The target was the glycine cleavage system H protein of *Chromohalobacter salexigens*, possibly shown here as one domain of the full sequence: MSHIPANLRYTDSHEWVLDNGDGTVTIGITDHAQEALGDVVFVELPETGRELDAGEEFGVIESVKAASDLYLPLSGEIIAVNESLEDAPETVNDNPYEDGWIIKLKLAEPEALESLLDATAYDALVSAEED
The starting binder was a nanobody of 124 residues: QVQLVESGGGLVQAGDSLRVSCAGSGFTFRKYRMGWFRQAPGKEREFVASIGYAGIAYYADSVRGRFTISRDNAESMMYLQMNSLKPEDTAVYYCAASSALLVIRLHPHNVDYWGQGTQVTVSS

Predicted starting complex, target first:
Amino acid sequence: MSHIPANLRYTDSHEWVLDNGDGTVTIGITDHAQEALGDVVFVELPETGRELDAGEEFGVIESVKAASDLYLPLSGEIIAVNESLEDAPETVNDNPYEDGWIIKLKLAEPEALESLLDATAYDALVSAEED
Amino acid sequence: QVQLVESGGGLVQAGDSLRVSCAGSGFTFRKYRMGWFRQAPGKEREFVASIGYAGIAYYADSVRGRFTISRDNAESMMYLQMNSLKPEDTAVYYCAASSALLVIRLHPHNVDYWGQGTQVTVSS
């Protein structure tokens, strides 16, 4: 059973996005995504200062079951990375919505956040995928 | 058994509109991210647009504002509405499907199934 915090925005590719309130966001993968990936053993983090478009690769996440590219859900500049994931990648499994964040992004277009799913819509999506 | 069948391509004049369609069969359509790629002669196949299960769409810069991707999960159909067409939009347009977990924008390496393509030619 996946936990879906009410205060976050979501993508249909299983990223969560926290609006920090200052034109920046924090991004990670959902509890559903980490459960589907399995035990995370490696996270490749990007360099800060990179400007990327929505849909571009920014890193890699690898579990005991699979490796997957990480894609940027919104256009912007990478302003921070969670360096603790280099030593403790399992934090993504243990605490995906708090300590398990992956990047922080300064949005190119702050209004783009409005196109993302709220918790209710994401819950419906996850429920449909499990069928 | 899996099939992606494109239709709706053709010859149009610059500035015209055209709608191409993709019919999917042999897989659970609603569980796949869908997208369009295109390939002009002598060029690499390039991303045009993608759409997730919930209808969140992503576009290449060259088509943003002119093209609209949509899907109908009940009919297992995906569409690309192409407005304000330019000669540089001339290409074979390919339907693509991916079941990869964390994919937002489709890339050739994460596409599971490709269609055979439909030709769009835009004359000046």

Both chains were numbered sequentially from the first residue shown, so the nanobody positions do not follow an antibody numbering scheme. The H protein carries a lipoyl group that shuttles intermediates between the enzymes of glycine breakdown. The binding labels used throughout came from a computed estimate of the interface, and the structures were models too; nothing was measured.

The modelled site combined a greasy surface with scattered acidic groups. On the target, H14, E15, I29, D69 and Y71 lay in strands, A36 and L37 in one helix, L125 and A128 in another, and D12, A54, G55, E57, P73 and L117 in loops. In the starting design, CDR1 of the binder placed R33 against the target's D12 and R30 against the backbone of A128. CDR2 ran along D12, L117 and L125 through Y53, A54 and I56, while Y58 reached A54 and P73. The long CDR3 covered the rest: L101 and L102 met H14, A36, L37 and I29, and V103, I104, R105, H107, H109 and N110 spread over E15, G55, E57, D69 and Y71. One blemish was the binder's D61, which sat near the like-charged D53 of the target.

The first mutant, L101T+L102F, changed two neighbors in CDR3. L101 had packed against the target's H14, A36 and L37, and L102 against I29. The pair likely disfavored complex formation, and the starting design remained the best design so far. The model did not place either new side chain reliably. Threonine is smaller and more polar than leucine, and phenylalanine is bulkier, so either could have suited this greasy patch less well; the two effects could not be separated.

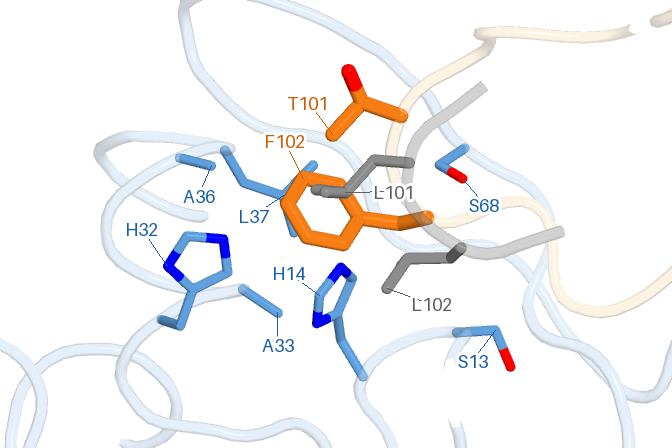
L101T+L102F in the binder, with the old side chains in gray, the new ones in orange and target residues including H14, A33, A36 and L37 in blue. Dashes in these pictures mark polar contacts in a single prediction; the text goes by what most predictions agree on, which may be fewer bonds.

The next mutation, R105K, fell further along CDR3, where the arginine had lain against the target's G55. The R105K variant's predicted binding to the target underperformed the best design so far, which was kept. No dependable position was obtained for K105. Because lysine preserves the positive charge, charge alone did not account for the drop; the loss of arginine's broader, flat end group is one possibility.

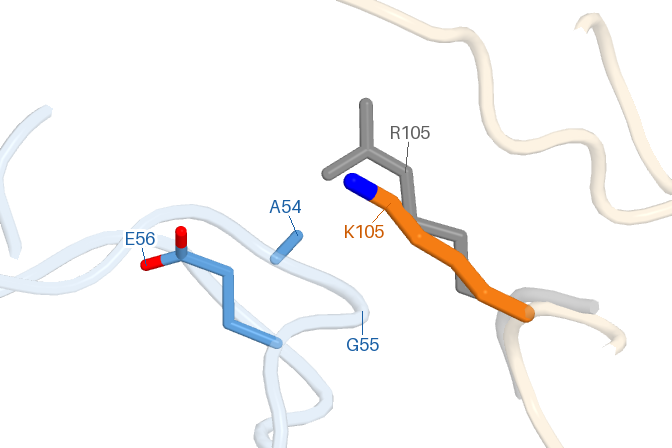
R105K in the binder, beside the target's A54, G55 and E56.

Y58F altered the end of CDR2. Y58 had packed on the target's A54, and its side chain had hydrogen-bonded to the backbone of P73. Introducing Y58F into the binder was predicted to lower its affinity for the target, and the mutation was not carried forward. The pose of F58 was uncertain, but phenylalanine lacks the tyrosine hydroxyl and so could not have made that hydrogen bond, which probably contributed.

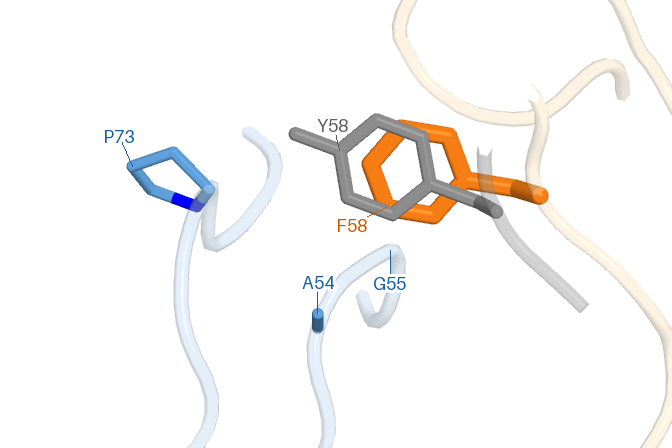
Y58F in the binder, beside the target's A54, G55 and P73.

R33S was made in CDR1, where the arginine had formed a salt bridge with the target's D12 and a hydrogen bond to the same residue's backbone. The mutation likely disfavored complex formation, so R33 stayed. S33 could not be located with confidence. Serine is short and uncharged, and the lost attraction to an acidic residue offers a plausible explanation.

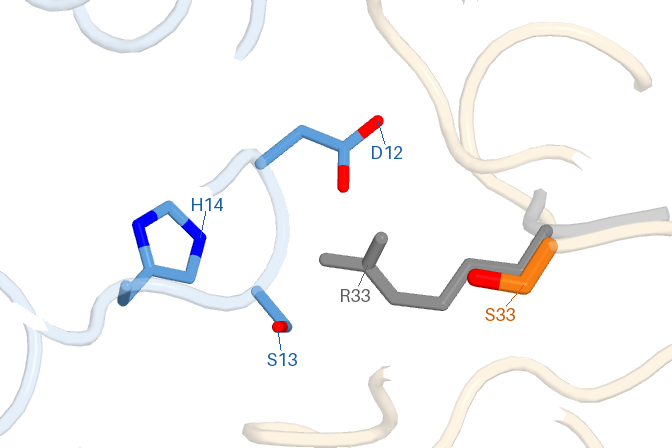
R33S in the binder, beside the target's D12, S13 and H14.

R105S returned to the arginine that lay against the target's G55. The variant's predicted binding underperformed that of the best design so far, and R105 was retained. The model again left the new side chain unresolved. Serine gives up both the length and the charge of arginine; since the charge-preserving lysine had also ranked worse, the side chain's size and shape may have mattered here as well.

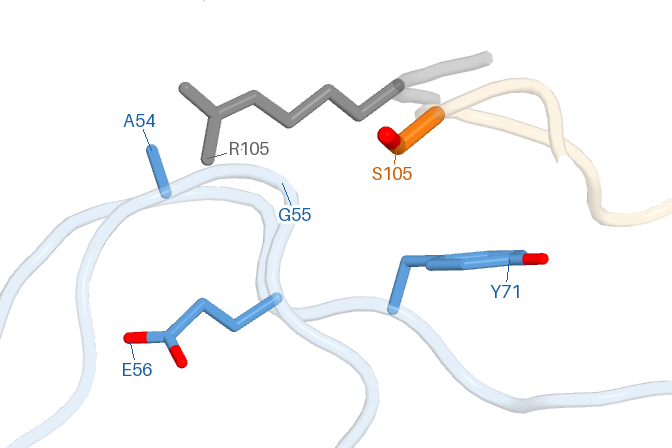
R105S in the binder, beside the target's A54, G55, E56 and Y71.

I56V trimmed a CDR2 residue that had packed on the target's D12 and L117. Introducing I56V into the binder was predicted to lower its affinity for the target, and I56 was kept. V56 had no trustworthy placement. Valine is just as nonpolar but one carbon smaller, so a slightly poorer filling of the space near L117 is a reasonable guess.

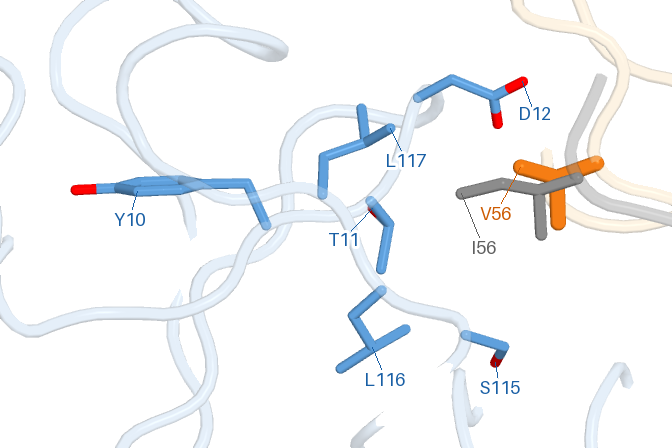
I56V in the binder, beside the target's T11, D12, L116 and L117.

R33Y tested an aromatic residue in place of the arginine paired with the target's D12. The mutation likely disfavored complex formation, and the best design so far was unchanged. Where Y33 would sit remained unclear. Tyrosine can hydrogen-bond but carries no positive charge, so, as with serine, the missing salt bridge probably counted against it.

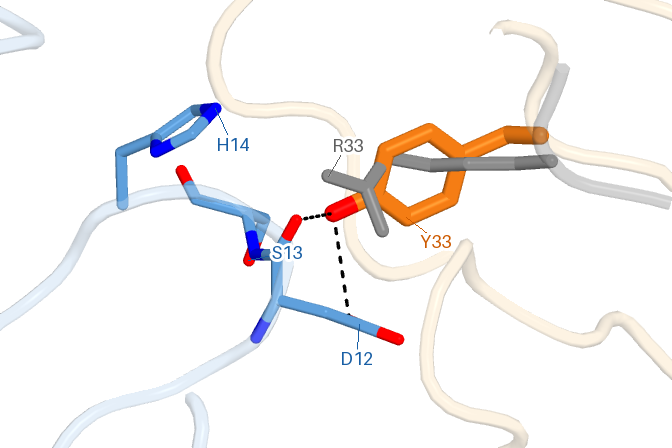
R33Y in the binder, beside the target's D12, S13 and H14.

Y58L+H107Y combined a CDR2 mutation with one in CDR3. Y58 had packed on the target's A54 and hydrogen-bonded to the backbone of P73; H107 had packed on Y71. The double mutant's predicted binding outperformed that of the best design so far, and both mutations were carried forward. L58 made only slight contact with A54 and G55, whereas Y107 packed on both E57 and Y71. The binder's H109 lost its hydrogen bond to D69. The larger aromatic ring at 107 may have helped, but the pair had not been tested apart.

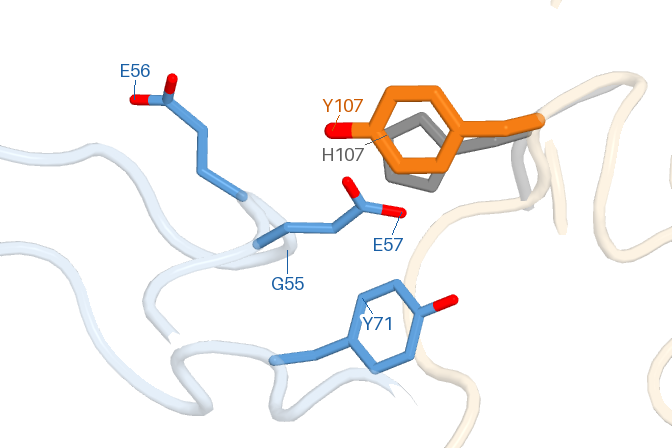
H107Y in the binder, beside the target's G55, E56, E57 and Y71.

R30K+G55Y was built on that new design. The binder's R30 had hydrogen-bonded to the backbone of the target's A128, and the binder's own G55 had only grazed D12. Introducing the pair was predicted to lower affinity for the target by a wide margin, and neither mutation was kept. Neither new side chain was modelled reliably. A bulky tyrosine replacing a glycine close to the target could have caused crowding, but the share owed to R30K was unknown.

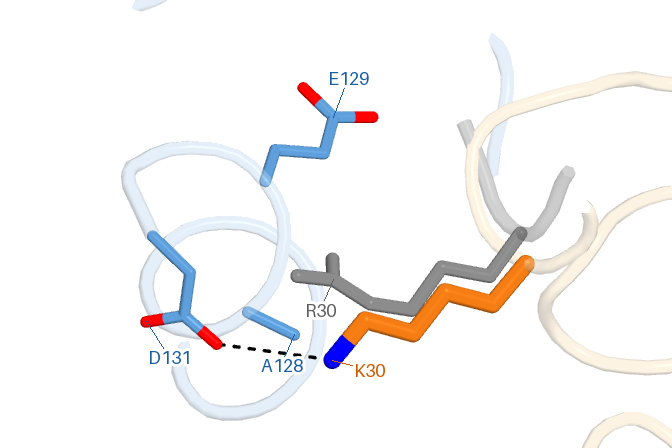
R30K in the binder, beside the target's A128, E129 and D131.

N110I changed a residue near the end of CDR3 whose side chain had hydrogen-bonded to the target's Y71. The mutation likely disfavored complex formation strongly, and N110 was retained. I110 had no dependable pose. Isoleucine's side chain cannot form hydrogen bonds, so the loss of this polar contact is the simplest explanation.

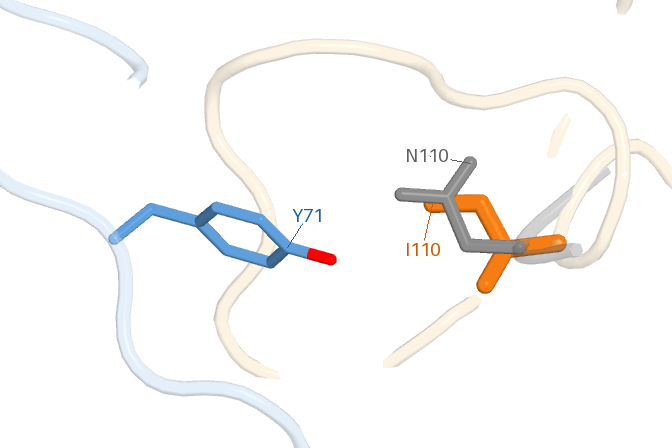
N110I in the binder, beside the target's Y71.

N110H placed a different polar group opposite the same tyrosine. The variant's predicted binding fell far below that of the best design so far, which again stood. The position of H110 was not settled by the model. Histidine can hydrogen-bond but is larger than asparagine, so polarity alone may not have been enough, and a compact side chain may also have been needed.

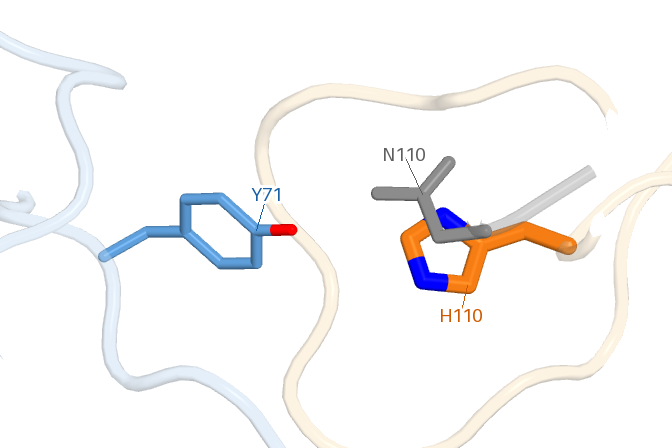
N110H in the binder, beside the target's Y71.

V103F enlarged a CDR3 residue that had packed on the target's Y71. Introducing V103F into the binder was predicted to lower its affinity for the target greatly, and V103 stayed. No reliable contacts could be read for F103. Phenylalanine is also nonpolar, which points to its greater bulk as the likelier problem.

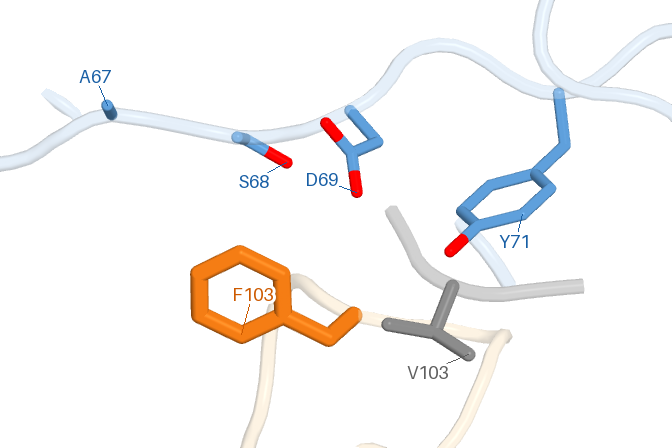
V103F in the binder, beside the target's A67, S68, D69 and Y71.

Y53V replaced a CDR2 tyrosine whose backbone had hydrogen-bonded to the target's D12 and whose side chain had packed on D12 and L125. The mutation likely favored complex formation strongly, and it was carried forward. V53 kept the backbone hydrogen bond and the packing on L125 but no longer packed on D12. With fewer contacts listed, the gain was not explained by their number; a small, nonpolar side chain may simply have suited L125 better.

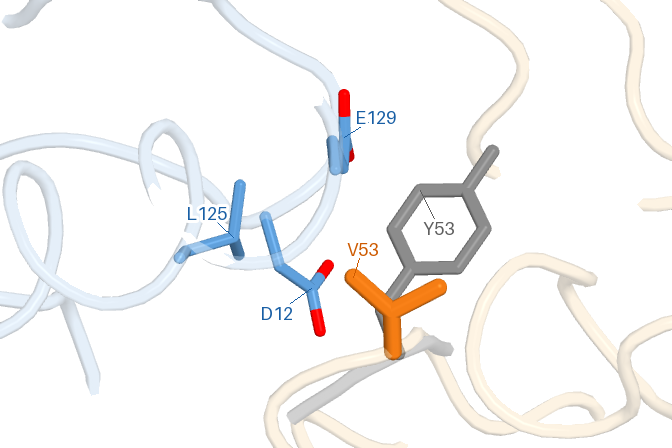
Y53V in the binder, beside the target's D12, L125 and E129.

I104L exchanged one nonpolar residue for another in CDR3, where I104 had packed on the target's E15, G55, Y71 and P73. The variant's predicted binding fell far short of the best design so far, and I104 was kept. L104 still packed on G55, Y71 and P73 but lost E15. The two side chains are equal in size and differ in branching, so shape may have mattered, although one lost contact hardly explained so large a drop.

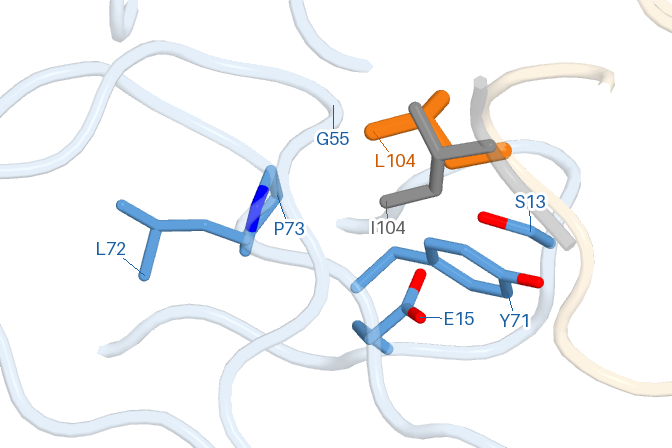
I104L in the binder, beside the target's E15, G55, Y71 and P73.

I104Q put a polar side chain at the same position, against the same four target residues. Introducing I104Q into the binder was predicted to lower its affinity for the target greatly, and the mutation was dropped. Q104 gained hydrogen bonds to S13 and E15 and still packed on Y71 and P73, but it lost G55, and the binder's L101 no longer packed on A33. The new hydrogen bonds evidently did not compensate in the prediction, perhaps because a polar group was poorly suited to this largely nonpolar contact.

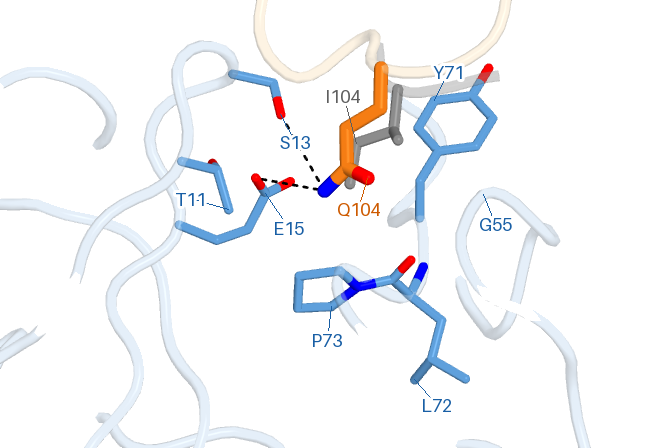
I104Q in the binder, beside the target's S13, E15, G55, Y71 and P73.

L58Y restored the original tyrosine at a position where the leucine had packed on the target's A54. The mutation likely favored complex formation, and it was carried forward alongside H107Y and Y53V. Y58 packed on A54 and regained the hydrogen bond to the backbone of P73, which probably contributed. The result also suggested that Y58L had not been the helpful half of the earlier pair, though Y53V had been added in the meantime.

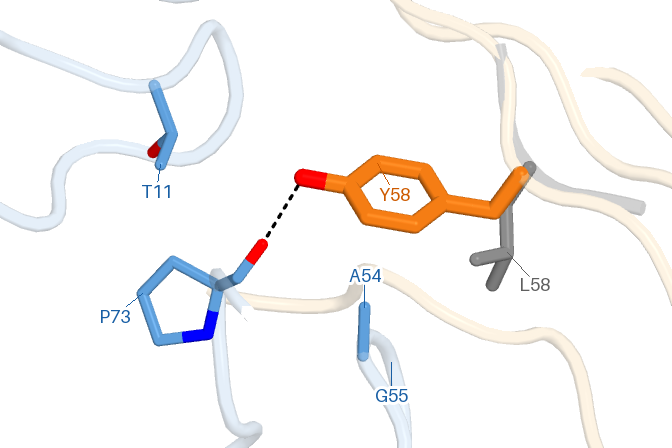
L58Y in the binder, beside the target's T11, A54, G55 and P73.

R33Y was then made again, now in this improved design, where R33 held its salt bridge with the target's D12. The variant's predicted binding fell far below that of the best design so far, and R33 stayed. Y33 hydrogen-bonded to the backbones of D12 and S13 and packed on S13. Elsewhere in the binder, V103 stopped packing on Y71 and I104 on G55, while Y107 exchanged the backbone of E57 for that of G55. The lost charge pairing, together with the disturbed CDR3 contacts, plausibly outweighed the new hydrogen bonds.

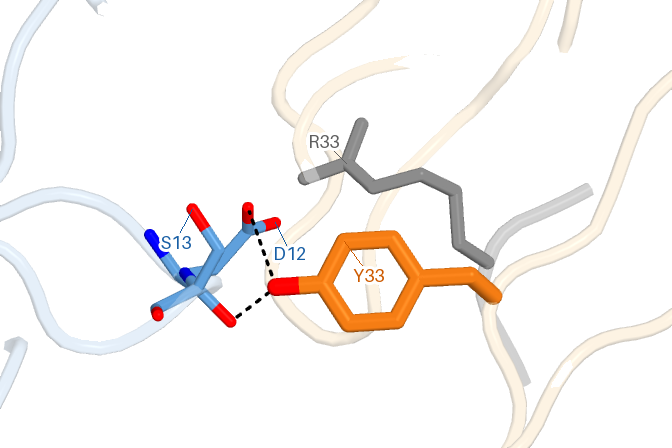
R33Y in the binder, beside the target's D12 and S13.

The best design overall was therefore the one carrying H107Y+Y53V relative to the start, and it was predicted to bind far better than the starting nanobody: QVQLVESGGGLVQAGDSLRVSCAGSGFTFRKYRMGWFRQAPGKEREFVASIGVAGIAYYADSVRGRFTISRDNAESMMYLQMNSLKPEDTAVYYCAASSALLVIRLYPHNVDYWGQGTQVTVSS

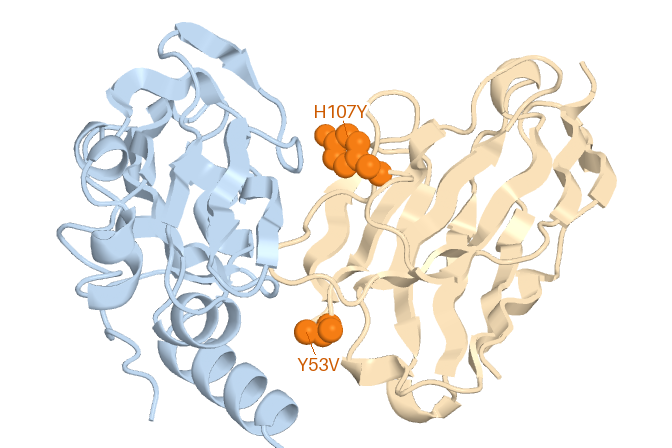
The whole final complex, with the target in pale blue, the binder in pale orange and the side chains that differ from the start as orange spheres.

Taken together, the predictions favored a binder that met each part of this site with a specific kind of side chain. Opposite the target's D12, position 33 called for a positive charge: serine failed once and tyrosine twice. Next to it in CDR2, the predictions favored a small nonpolar residue at 53, facing L125, and the full size of isoleucine at 56, near L117. Position 58 favored tyrosine, which combined packing on A54 with a hydrogen bond to P73; phenylalanine and leucine each gave up the latter.

In CDR3, position 104 favored isoleucine between E15, G55, Y71 and P73, since neither a differently branched nor a polar substitute held up. Position 103 favored valine over a bulky ring beside Y71, and position 110 favored asparagine, with neither a nonpolar residue nor a larger polar one replacing it. Arginine was preferred at 105 beside G55, even over lysine, for reasons the contacts left open. An aromatic residue at 107, against E57 and Y71, was probably beneficial, although it was never tested alone. The leucines at 101 and 102, like R30 and G55 of the binder, were changed only in pairs, so the advice to leave them alone is more tentative. What the predictions disfavored most consistently was removing the charge facing D12, adding bulk beside Y71, and trading the snug nonpolar contact at 104 for new hydrogen bonds.